The target was an S24 family peptidase from Paraburkholderia.

Target sequence: MTERYLSFPMPNNDMRPRIKAGEAVIYDTQGGAEPGDDVVIELVDGGFIVRELIARTDDGFRLKSYAPSAVGALPTARVAAVYPVVARARPAFMKEIEANQGVQS

Starting binder sequence: SEFQRLFNEFMEAFLKTMKAIDEYKKGLKSKEEVKAAYEELMKRLKEFLDEAEKLGLNDPRDIAAVAAAKELVQLVKEEAGDDLKAAFDNH

This is the structural model for those sequences.
């Protein structure tokens, strides 16, 4: 499947310092999420949030943010999908690396 | 889209290369196997970056994906270390 891995820039600092705003979050739309994974949650209303998955319960998901540090519940009825984060990367804005590599455009 | 397809092919090559480097460090793969994975990765990177240049990216998500791809290749080089870097330079 050619669209298995998707990415977007982290829109906020809710997962700081684990994931900073602006970092690329890369997630696996075919992977299974397990407790302890960072996850991208697609909401039924079309929104996306990023949290740590603590547990799956009969009624939903227990999810953790880091800034602030909090554990909350999200009912199953609100969730369209849960995908594991498989990589994250900062944009390449390092001044010295760009200048020293001689990379054009 | 073609941009998303090429990003996915790049990500697959990246994950295979990182796995190959890890297995090399454990004595389970040869330098030639890691080199082959790295060459595929660089091919996929070039294809992805060429498509990105054609599109003239405006979307912050696409700009971040291109920057991330470049950073991930740098991570591969750091994980490979001096020993494997010599193998990557083939003549």
């Amino acid at each position: 499947m050619t669209e298995r891995y998707l990415s977007f820039p982290m829109p906020n600092n809710d997962m700081r310092p684990r994931i900073k705003a602006g970092e690329a979050v890369i997630y696996d739309t075919q992977g299974g999420a397990e407790p302890g994974d960072d996850v991208v949650i697609e909401l039924v209303d079309g929104g996306f949030i990023v949290r740590e998955l603590i547990a799956r319960t009969d009624d939903g998901f227990r999810l953790k943010s880091y800034a602030p540090s909090a554990v909350g519940a999200l009912p199953t009825a609100r969730v369209a999908a849960v995908y594991p984060v498989v990589a994250r990367a900062r944009p390449a804005f390092m001044k010295e690396i760009e200048a020293n590599q001689g990379v054009q455009s | 889209s073609e941009f998303q397809r090429l990003f996915n092919e790049f990500m697959e090559a990246f994950l295979k290369t990182m796995k190959a480097i890890d297995e090399y460090k454990k004595g389970l793969k040869s330098k030639e196997e890691v080199k082959a994975a790295y060459e595929e990765l660089m091919k996929r990177l070039k294809e992805f970056l060429d498509e990105a240049e054609k599109l003239g990216l405006n979307d912050p998500r696409d700009i971040a994906a291109v920057a991330a791809a470049k950073e991930l290749v740098q991570l591969v080089k750091e994980e490979a270390g001096d020993d494997l870097k010599a193998a990557f330079d083939n003549h």

All structures and binding outcomes described here were computed from modelled interfaces, and none was measured.

## Variant 1: R5→V

The mutation R5→V, in the binder's first helix, was predicted to be tolerated, with little change from the starting design. Neither arginine nor valine gave a binder that could be placed reliably on the target, so the starting design was kept.

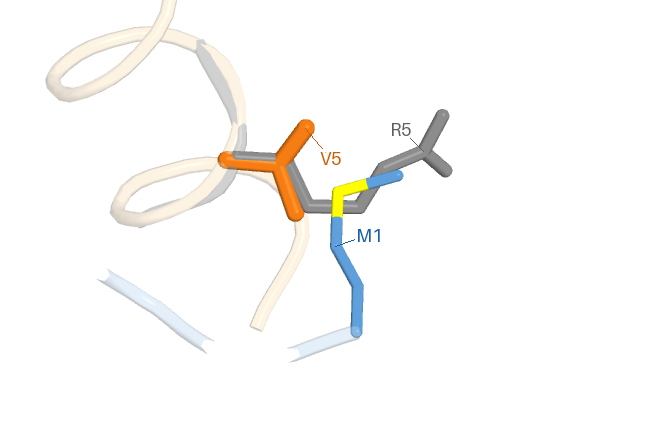
R5→V near target M1, with the old binder overlaid on the new pose, the old side chain in gray, the new one in orange and the target in blue. These views use one predicted model apiece and draw its polar contacts as dashes; the text follows the consensus of the predictions, so the two can differ.

## Variant 2: F7→Y and E71→R

Combining F7→Y in helix 1 with E71→R in helix 3 was computed to be unfavorable. One mutation added a hydroxyl and the other reversed a charge, but the binding mode was uncertain before and after, leaving no contacts to explain the result.

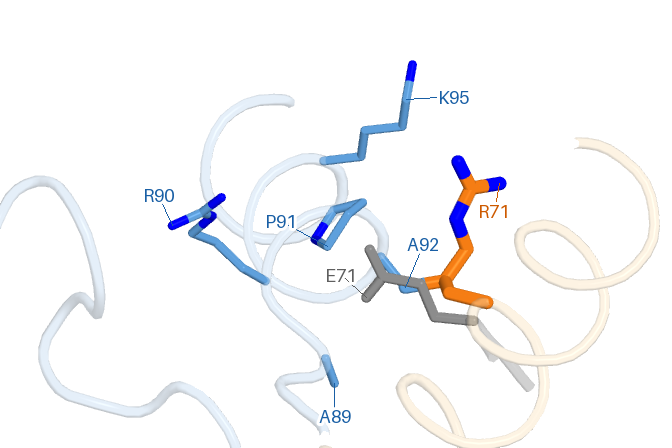
E71→R beside target A89, R90, P91, A92 and K95.

## Variant 3: N90→F

Predicted affinity was essentially unchanged by N90→F. An aromatic ring in the binder's terminal loop did not resolve how the proteins met, and the starting sequence remained the best design so far.

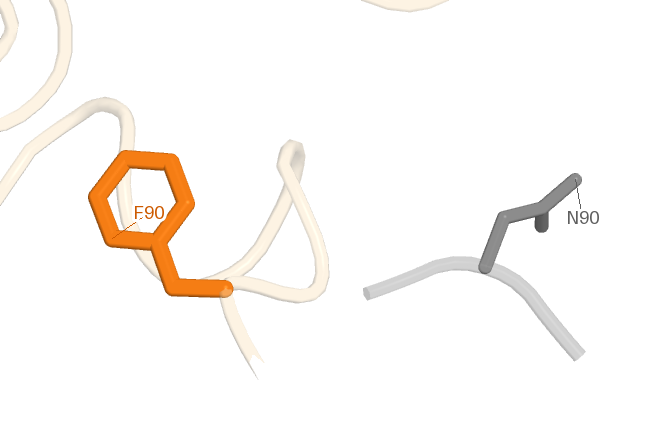
N90→F, with the old binder overlaid on the new pose and no target residue close enough to be drawn.

## Variant 4: Y38→F and L75→Q

With Y38→F in helix 2 and L75→Q in helix 3, the modelled interface improved, and both mutations were carried forward. A defined binding mode emerged in which binder Q75 hydrogen-bonded to the backbone of target R88, something the side chain of leucine cannot do. F38 made no persistent target contact. The new bond was a plausible source of the gain, although neither mutation was tested alone.

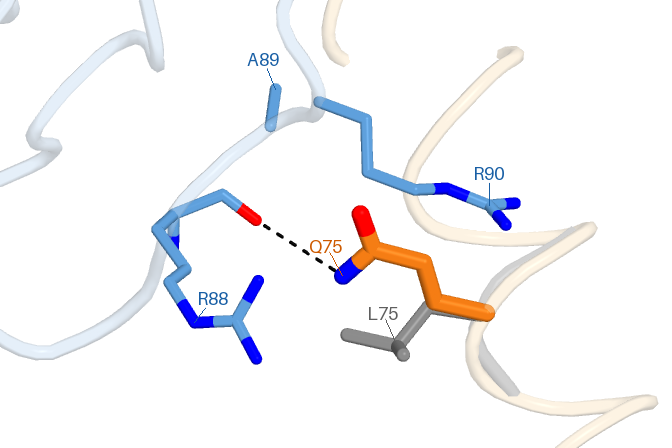
L75→Q beside target R88, A89 and R90, with the old binder overlaid on the new pose.

## Variant 5: M11→Y

The helix 1 mutation M11→Y was predicted to be damaging. Binder M11 had rested against target Y5, whereas the tyrosine variant had no dependable placement. A rigid ring with a polar tip may have fitted poorly where a flexible, nonpolar chain had lain.

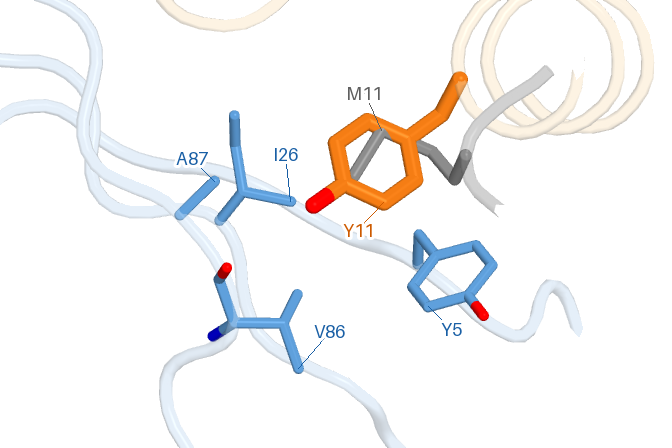
M11→Y among target Y5, I26, V86 and A87.

## Variant 6: A64→S

The variant carrying A64→S in helix 3 was predicted to bind more tightly and became the best design so far. Alanine had made no lasting contact, while serine brushed target S7, F8, P9 and A24. Binder Q4 also gained a hydrogen bond to the backbone of target Y5. The small polar side chain may have helped seat the binder against these target strands.

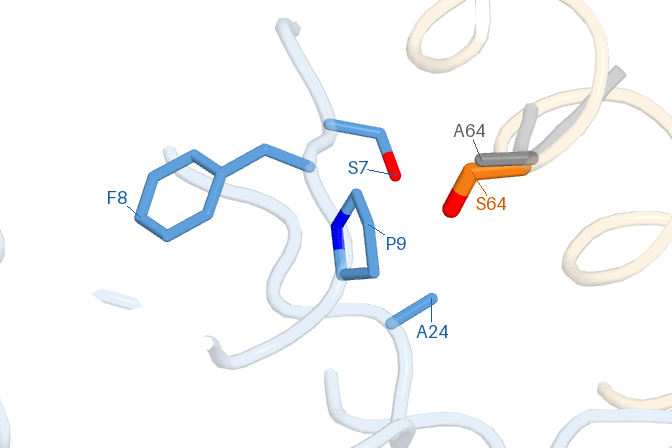
A64→S beside target S7, F8, P9 and A24, with the old binder overlaid on the new pose.

## Variant 7: E12→F and A68→P

Predicted affinity was far lower after E12→F and A68→P. Binder E12, in helix 1, had lain against target Y5, and A68, in helix 3, had grazed target A24, I26 and A89. The variant lost its defined binding mode. Proline lacks the backbone hydrogen that a helix needs and may have distorted helix 3, though the phenylalanine could also have contributed.

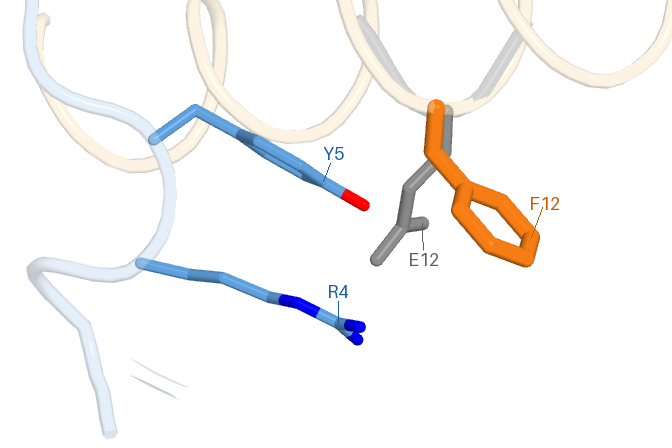
E12→F near target R4 and Y5, with the variant overlaid on the earlier design's pose.

## Variant 8: N58→K

N58→K, in the loop before helix 3, was computed to be favorable and was retained. Neither side chain held a contact with the target, but nearby binder residues gained some: the L57 backbone hydrogen-bonded to target Q101, I63 packed against target M94, and V66 met target I97. The benefit therefore appeared indirect, perhaps arising from a loop shape that brought helix 3 closer to the target's C-terminal helix.

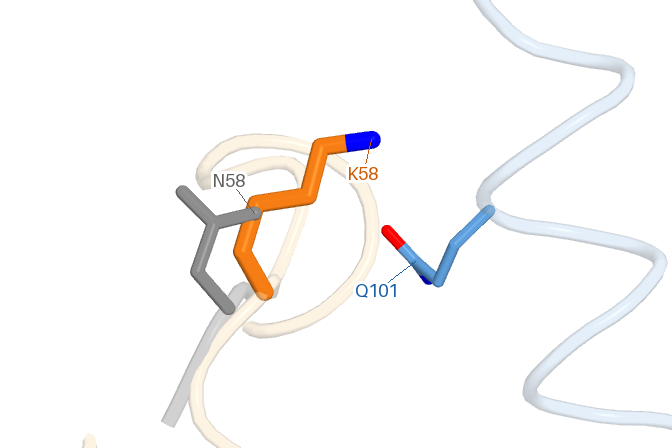
N58→K near target Q101, with the old binder overlaid on the new pose.

## Variant 9: V66→I and L72→Q

The modelled interface deteriorated sharply with V66→I and L72→Q, both in helix 3. Binder V66 had contacted target I97, and L72 had covered target A87 and A89; afterward the binder could not be positioned with confidence. A polar amide seemed a poor match for two alanines, but crowding by the larger isoleucine could not be excluded.

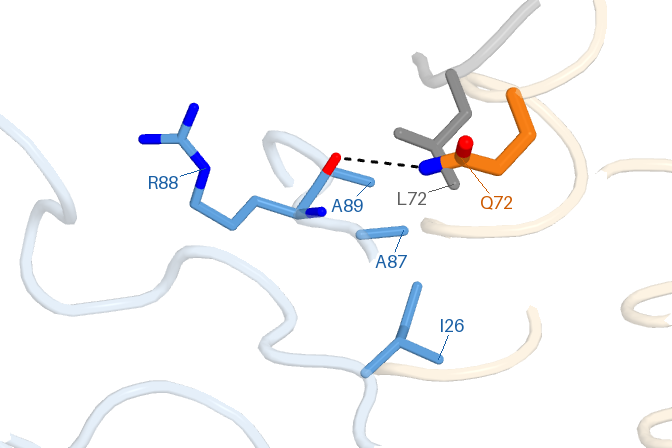
L72→Q beside target I26, A87, R88 and A89.

## Variant 10: Q75→E and E78→W

Together, Q75→E and E78→W in helix 3 were predicted to be highly damaging. Binder E75 only skimmed target R88 and lost the backbone hydrogen bond, possibly because a carboxylate cannot donate one as an amide can. W78 gave up the salt bridge to target R90 and found no stable replacement. The contacts of binder L57, I63 and V66 with target Q101, M94 and I97 vanished too, suggesting a wider shift.

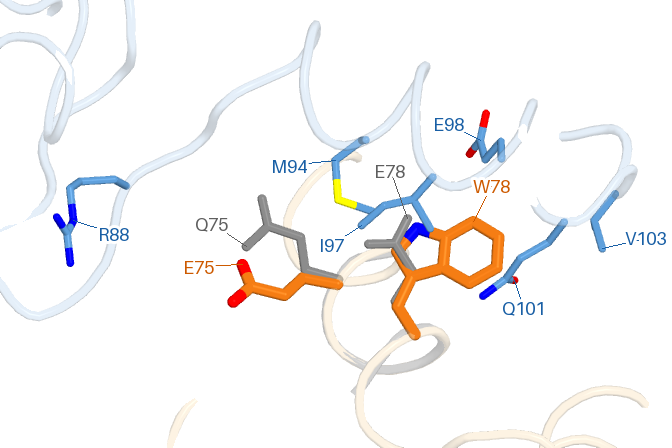
Q75→E and E78→W, with target R88, M94, I97, E98, Q101 and V103 and the old binder overlaid on the new pose.

## Variant 11: I63→L

Predicted affinity was lower with I63→L, near the start of helix 3. Isoleucine had nestled against target M94 and I97, but leucine maintained neither contact, and binder L57, V66 and A67 also lost interactions. Because the two side chains are isomers, the position of the branch probably mattered more than hydrophobicity alone.

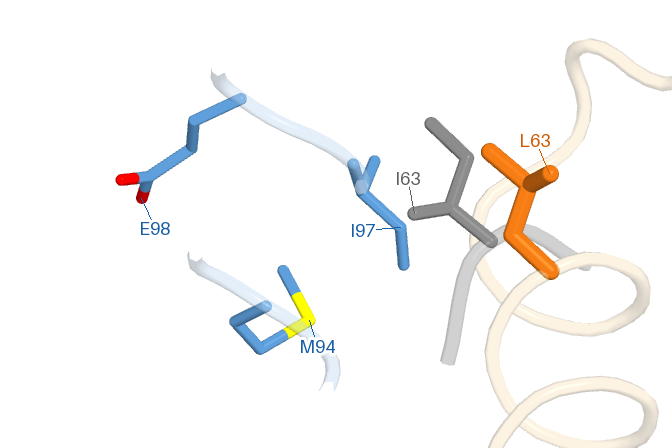
I63→L beside target M94, I97 and E98.

## Variant 12: G56→S

The loop mutation G56→S was computed to be unfavorable. Glycine had lightly touched target Q101, and serine did not stay in contact. Although binder S64 gained packing against target F8, binder L57, I63 and V66 lost their respective contacts with target Q101, M94 and I97.

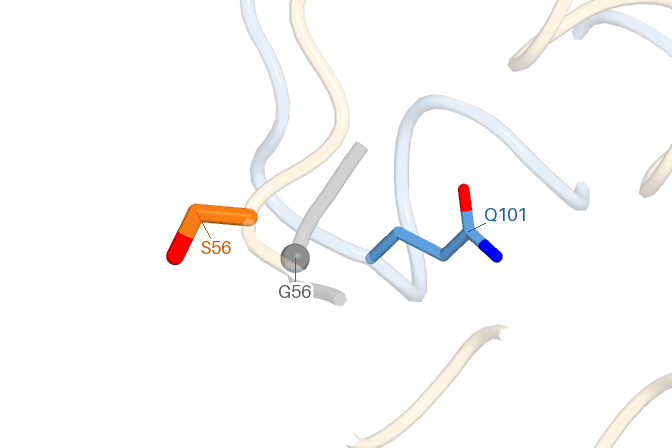
G56→S near target Q101.

## Variant 13: G56→N

With G56→N, the binder was predicted to bind more weakly than the best design so far. Asparagine likewise lost touch with target Q101, and the same contacts of binder L57, I63 and V66 disappeared. Both results suggested that this loop needed the backbone freedom or small size of glycine.

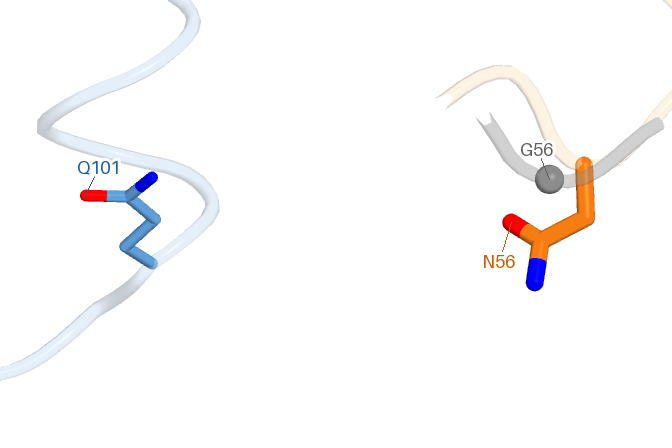
G56→N near target Q101.

## Variant 14: Q4→T and E71→K

The pair Q4→T and E71→K was computed to be strongly unfavorable. Binder Q4, in helix 1, had contacted target E3 and hydrogen-bonded to the backbone of target Y5. Binder E71 had lain across target A89, R90 and F93, forming a salt bridge with the arginine. No reliable binding mode survived. Threonine may have been too short, and lysine may have been repelled by R90. Both variants with a positive residue at position 71 fared worse, although each carried a second mutation.

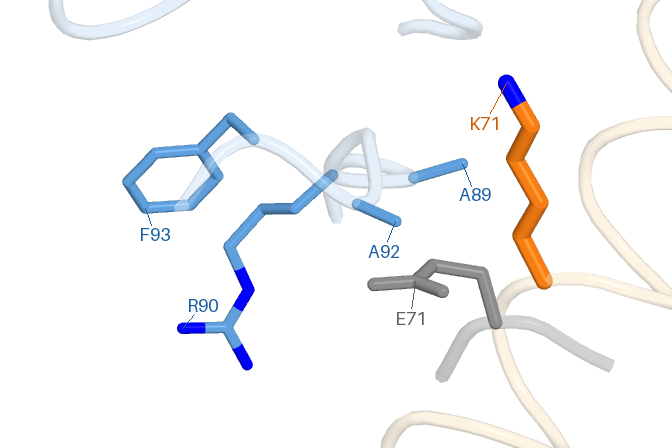
E71→K beside target A89, R90, A92 and F93.

## Variant 15: E53→I and A68→S

The modelled interface deteriorated on introducing E53→I in helix 2 and A68→S in helix 3. Position 53 had no regular target partner in either form, and S68 grazed target A24, I26 and A89 much as alanine had. However, binder L57 lost its hydrogen bond to target Q101, and binder K70 its salt bridge to target E96. A hydroxyl may have suited the nonpolar patch poorly, but the local contacts did not establish a cause.

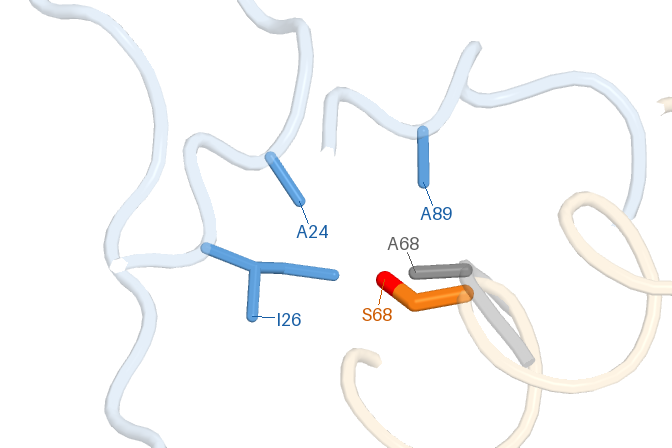
A68→S beside target A24, I26 and A89.

## Variant 16: M11→V

M11→V gave a lower predicted affinity. Valine preserved methionine's contacts with target Y5 and I26, but binder N8 lost its packing against target R4 and its hydrogen bond to the backbone of target T2. The bond from binder L57 to target Q101 also went. Since both a shorter and a bulkier replacement fared worse, methionine's length and flexibility may have set the seating of helix 1.

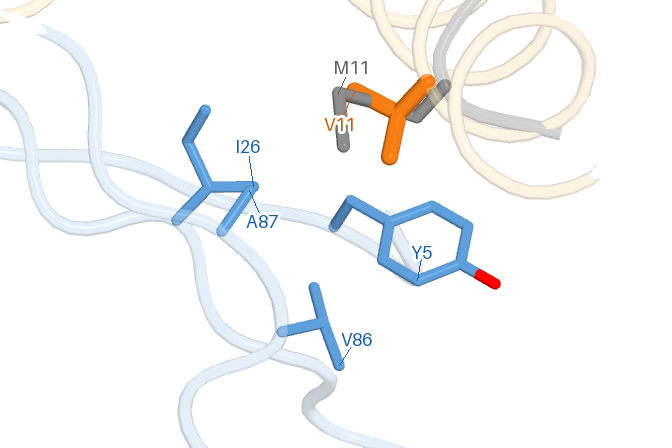
M11→V among target Y5, I26, V86 and A87.

## Variant 17: E32→A and Q74→I

E32→A in helix 2 and Q74→I in helix 3 were jointly predicted to be advantageous, giving a new best design so far. Position 32 formed no sustained target contact either way. Binder I74 packed against target F93, which glutamine had not engaged. In addition, binder F7 reached target L6, and binder S64 packed against and hydrogen-bonded to target S7. Covering the aromatic ring with a nonpolar side chain offered a reasonable explanation, though the mutations were not separated.

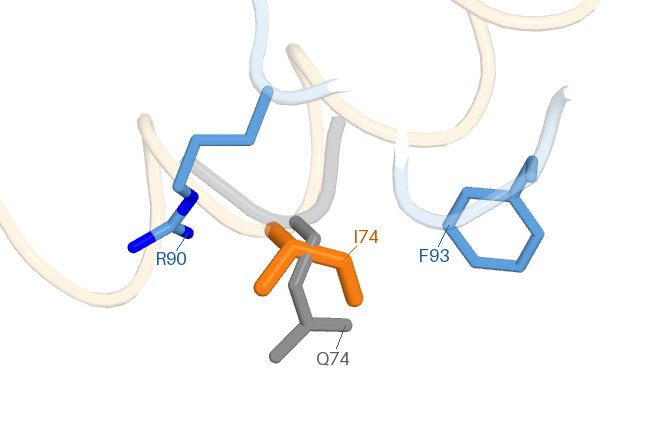
Q74→I beside target R90 and F93.

## Variant 18: I63→L and A87→L

The variant with I63→L and, in binder helix 4, A87→L was predicted to bind much more weakly. Binder I63 had contacted target M94, I97 and E98, and leucine again failed to hold this surface. Binder F7, S64 and V66 also lost packing. Binder position 87 had no consistent target contact before or after, so its share was unclear, whereas I63→L had already been unfavorable alone.

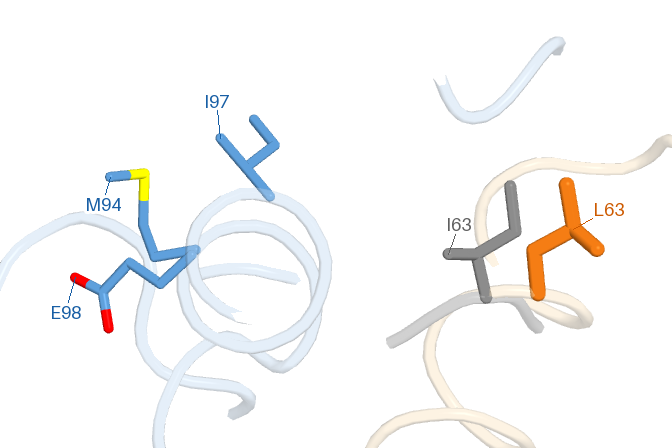
I63→L beside target M94, I97 and E98.

## Variant 19: L45→A and D50→K

Predicted affinity was markedly lower with L45→A and D50→K in helix 2. Neither position engaged the target before or after, yet binder F7 lost target L6, and binder I63 lost target M94 and I97. The smaller side chain or the reversed charge may have disturbed the helical bundle, but the contacts alone did not explain the loss.

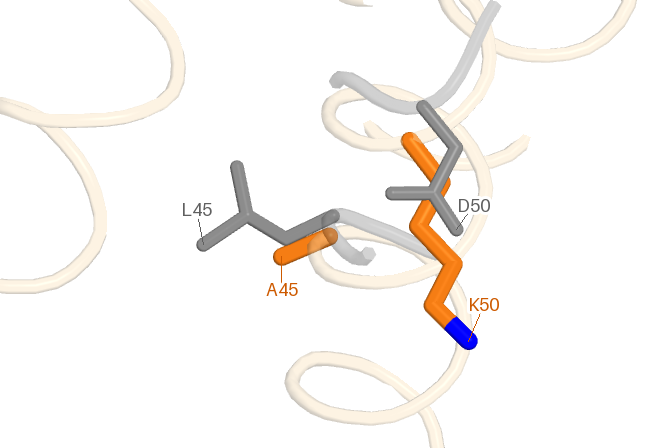
L45→A and D50→K, with no target residue close enough to be drawn.

## The final design and the target's preferences

The best design overall was variant 17, which carried E32→A, Y38→F, N58→K, A64→S, Q74→I and L75→Q. Its modelled interface was confidently defined and far better than that of the start.

Final binder sequence: SEFQRLFNEFMEAFLKTMKAIDEYKKGLKSKAEVKAAFEELMKRLKEFLDEAEKLGLKDPRDISAVAAAKELVIQVKEEAGDDLKAAFDNH

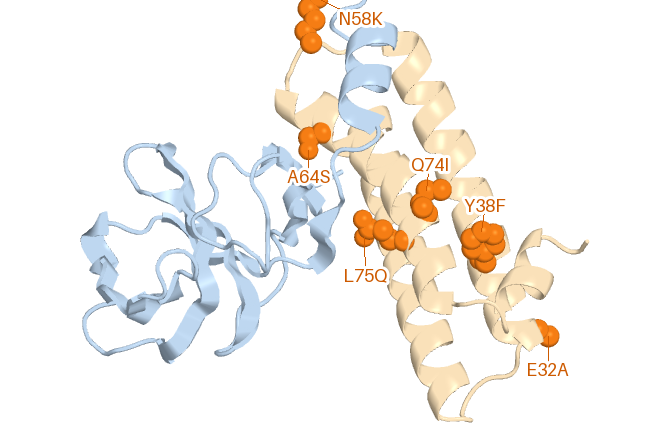
The final complex, with the target in pale blue, the binder in pale orange and the side chains that differ from the start as orange spheres.

The predictions favored an interface carried by binder helices 1 and 3. In helix 1, nonpolar F7, M11, F14 and L15 covered target Y5, L6, I26, V86 and A87, while the amides of Q4 and N8 bonded to the target's N-terminal backbone. In helix 3, nonpolar I63, V66, A67 and I74 met target F93, M94 and I97, with isoleucine preferred to leucine at position 63. Binder A68 fitted against target I26, and binder L72 against target A87 and A89.

Polar groups were favored where they had partners. Binder S64 bonded to target S7, R61 to target Y27, and Q75 to the backbone of target R88 and R90. Acidic E71 and E78 paired with target R90, E12 with target R4, and basic K70 with target E96. Lysine at binder position 58 appeared to help indirectly.

Single mutations argued against replacing binder M11, G56 or I63 with the residues tried. Paired mutations argued, less conclusively, against proline in helix 3, polar residues at 68 or 72, positive charge at 71, loss of Q75 and E78, and changes to L45 and D50 behind the interface.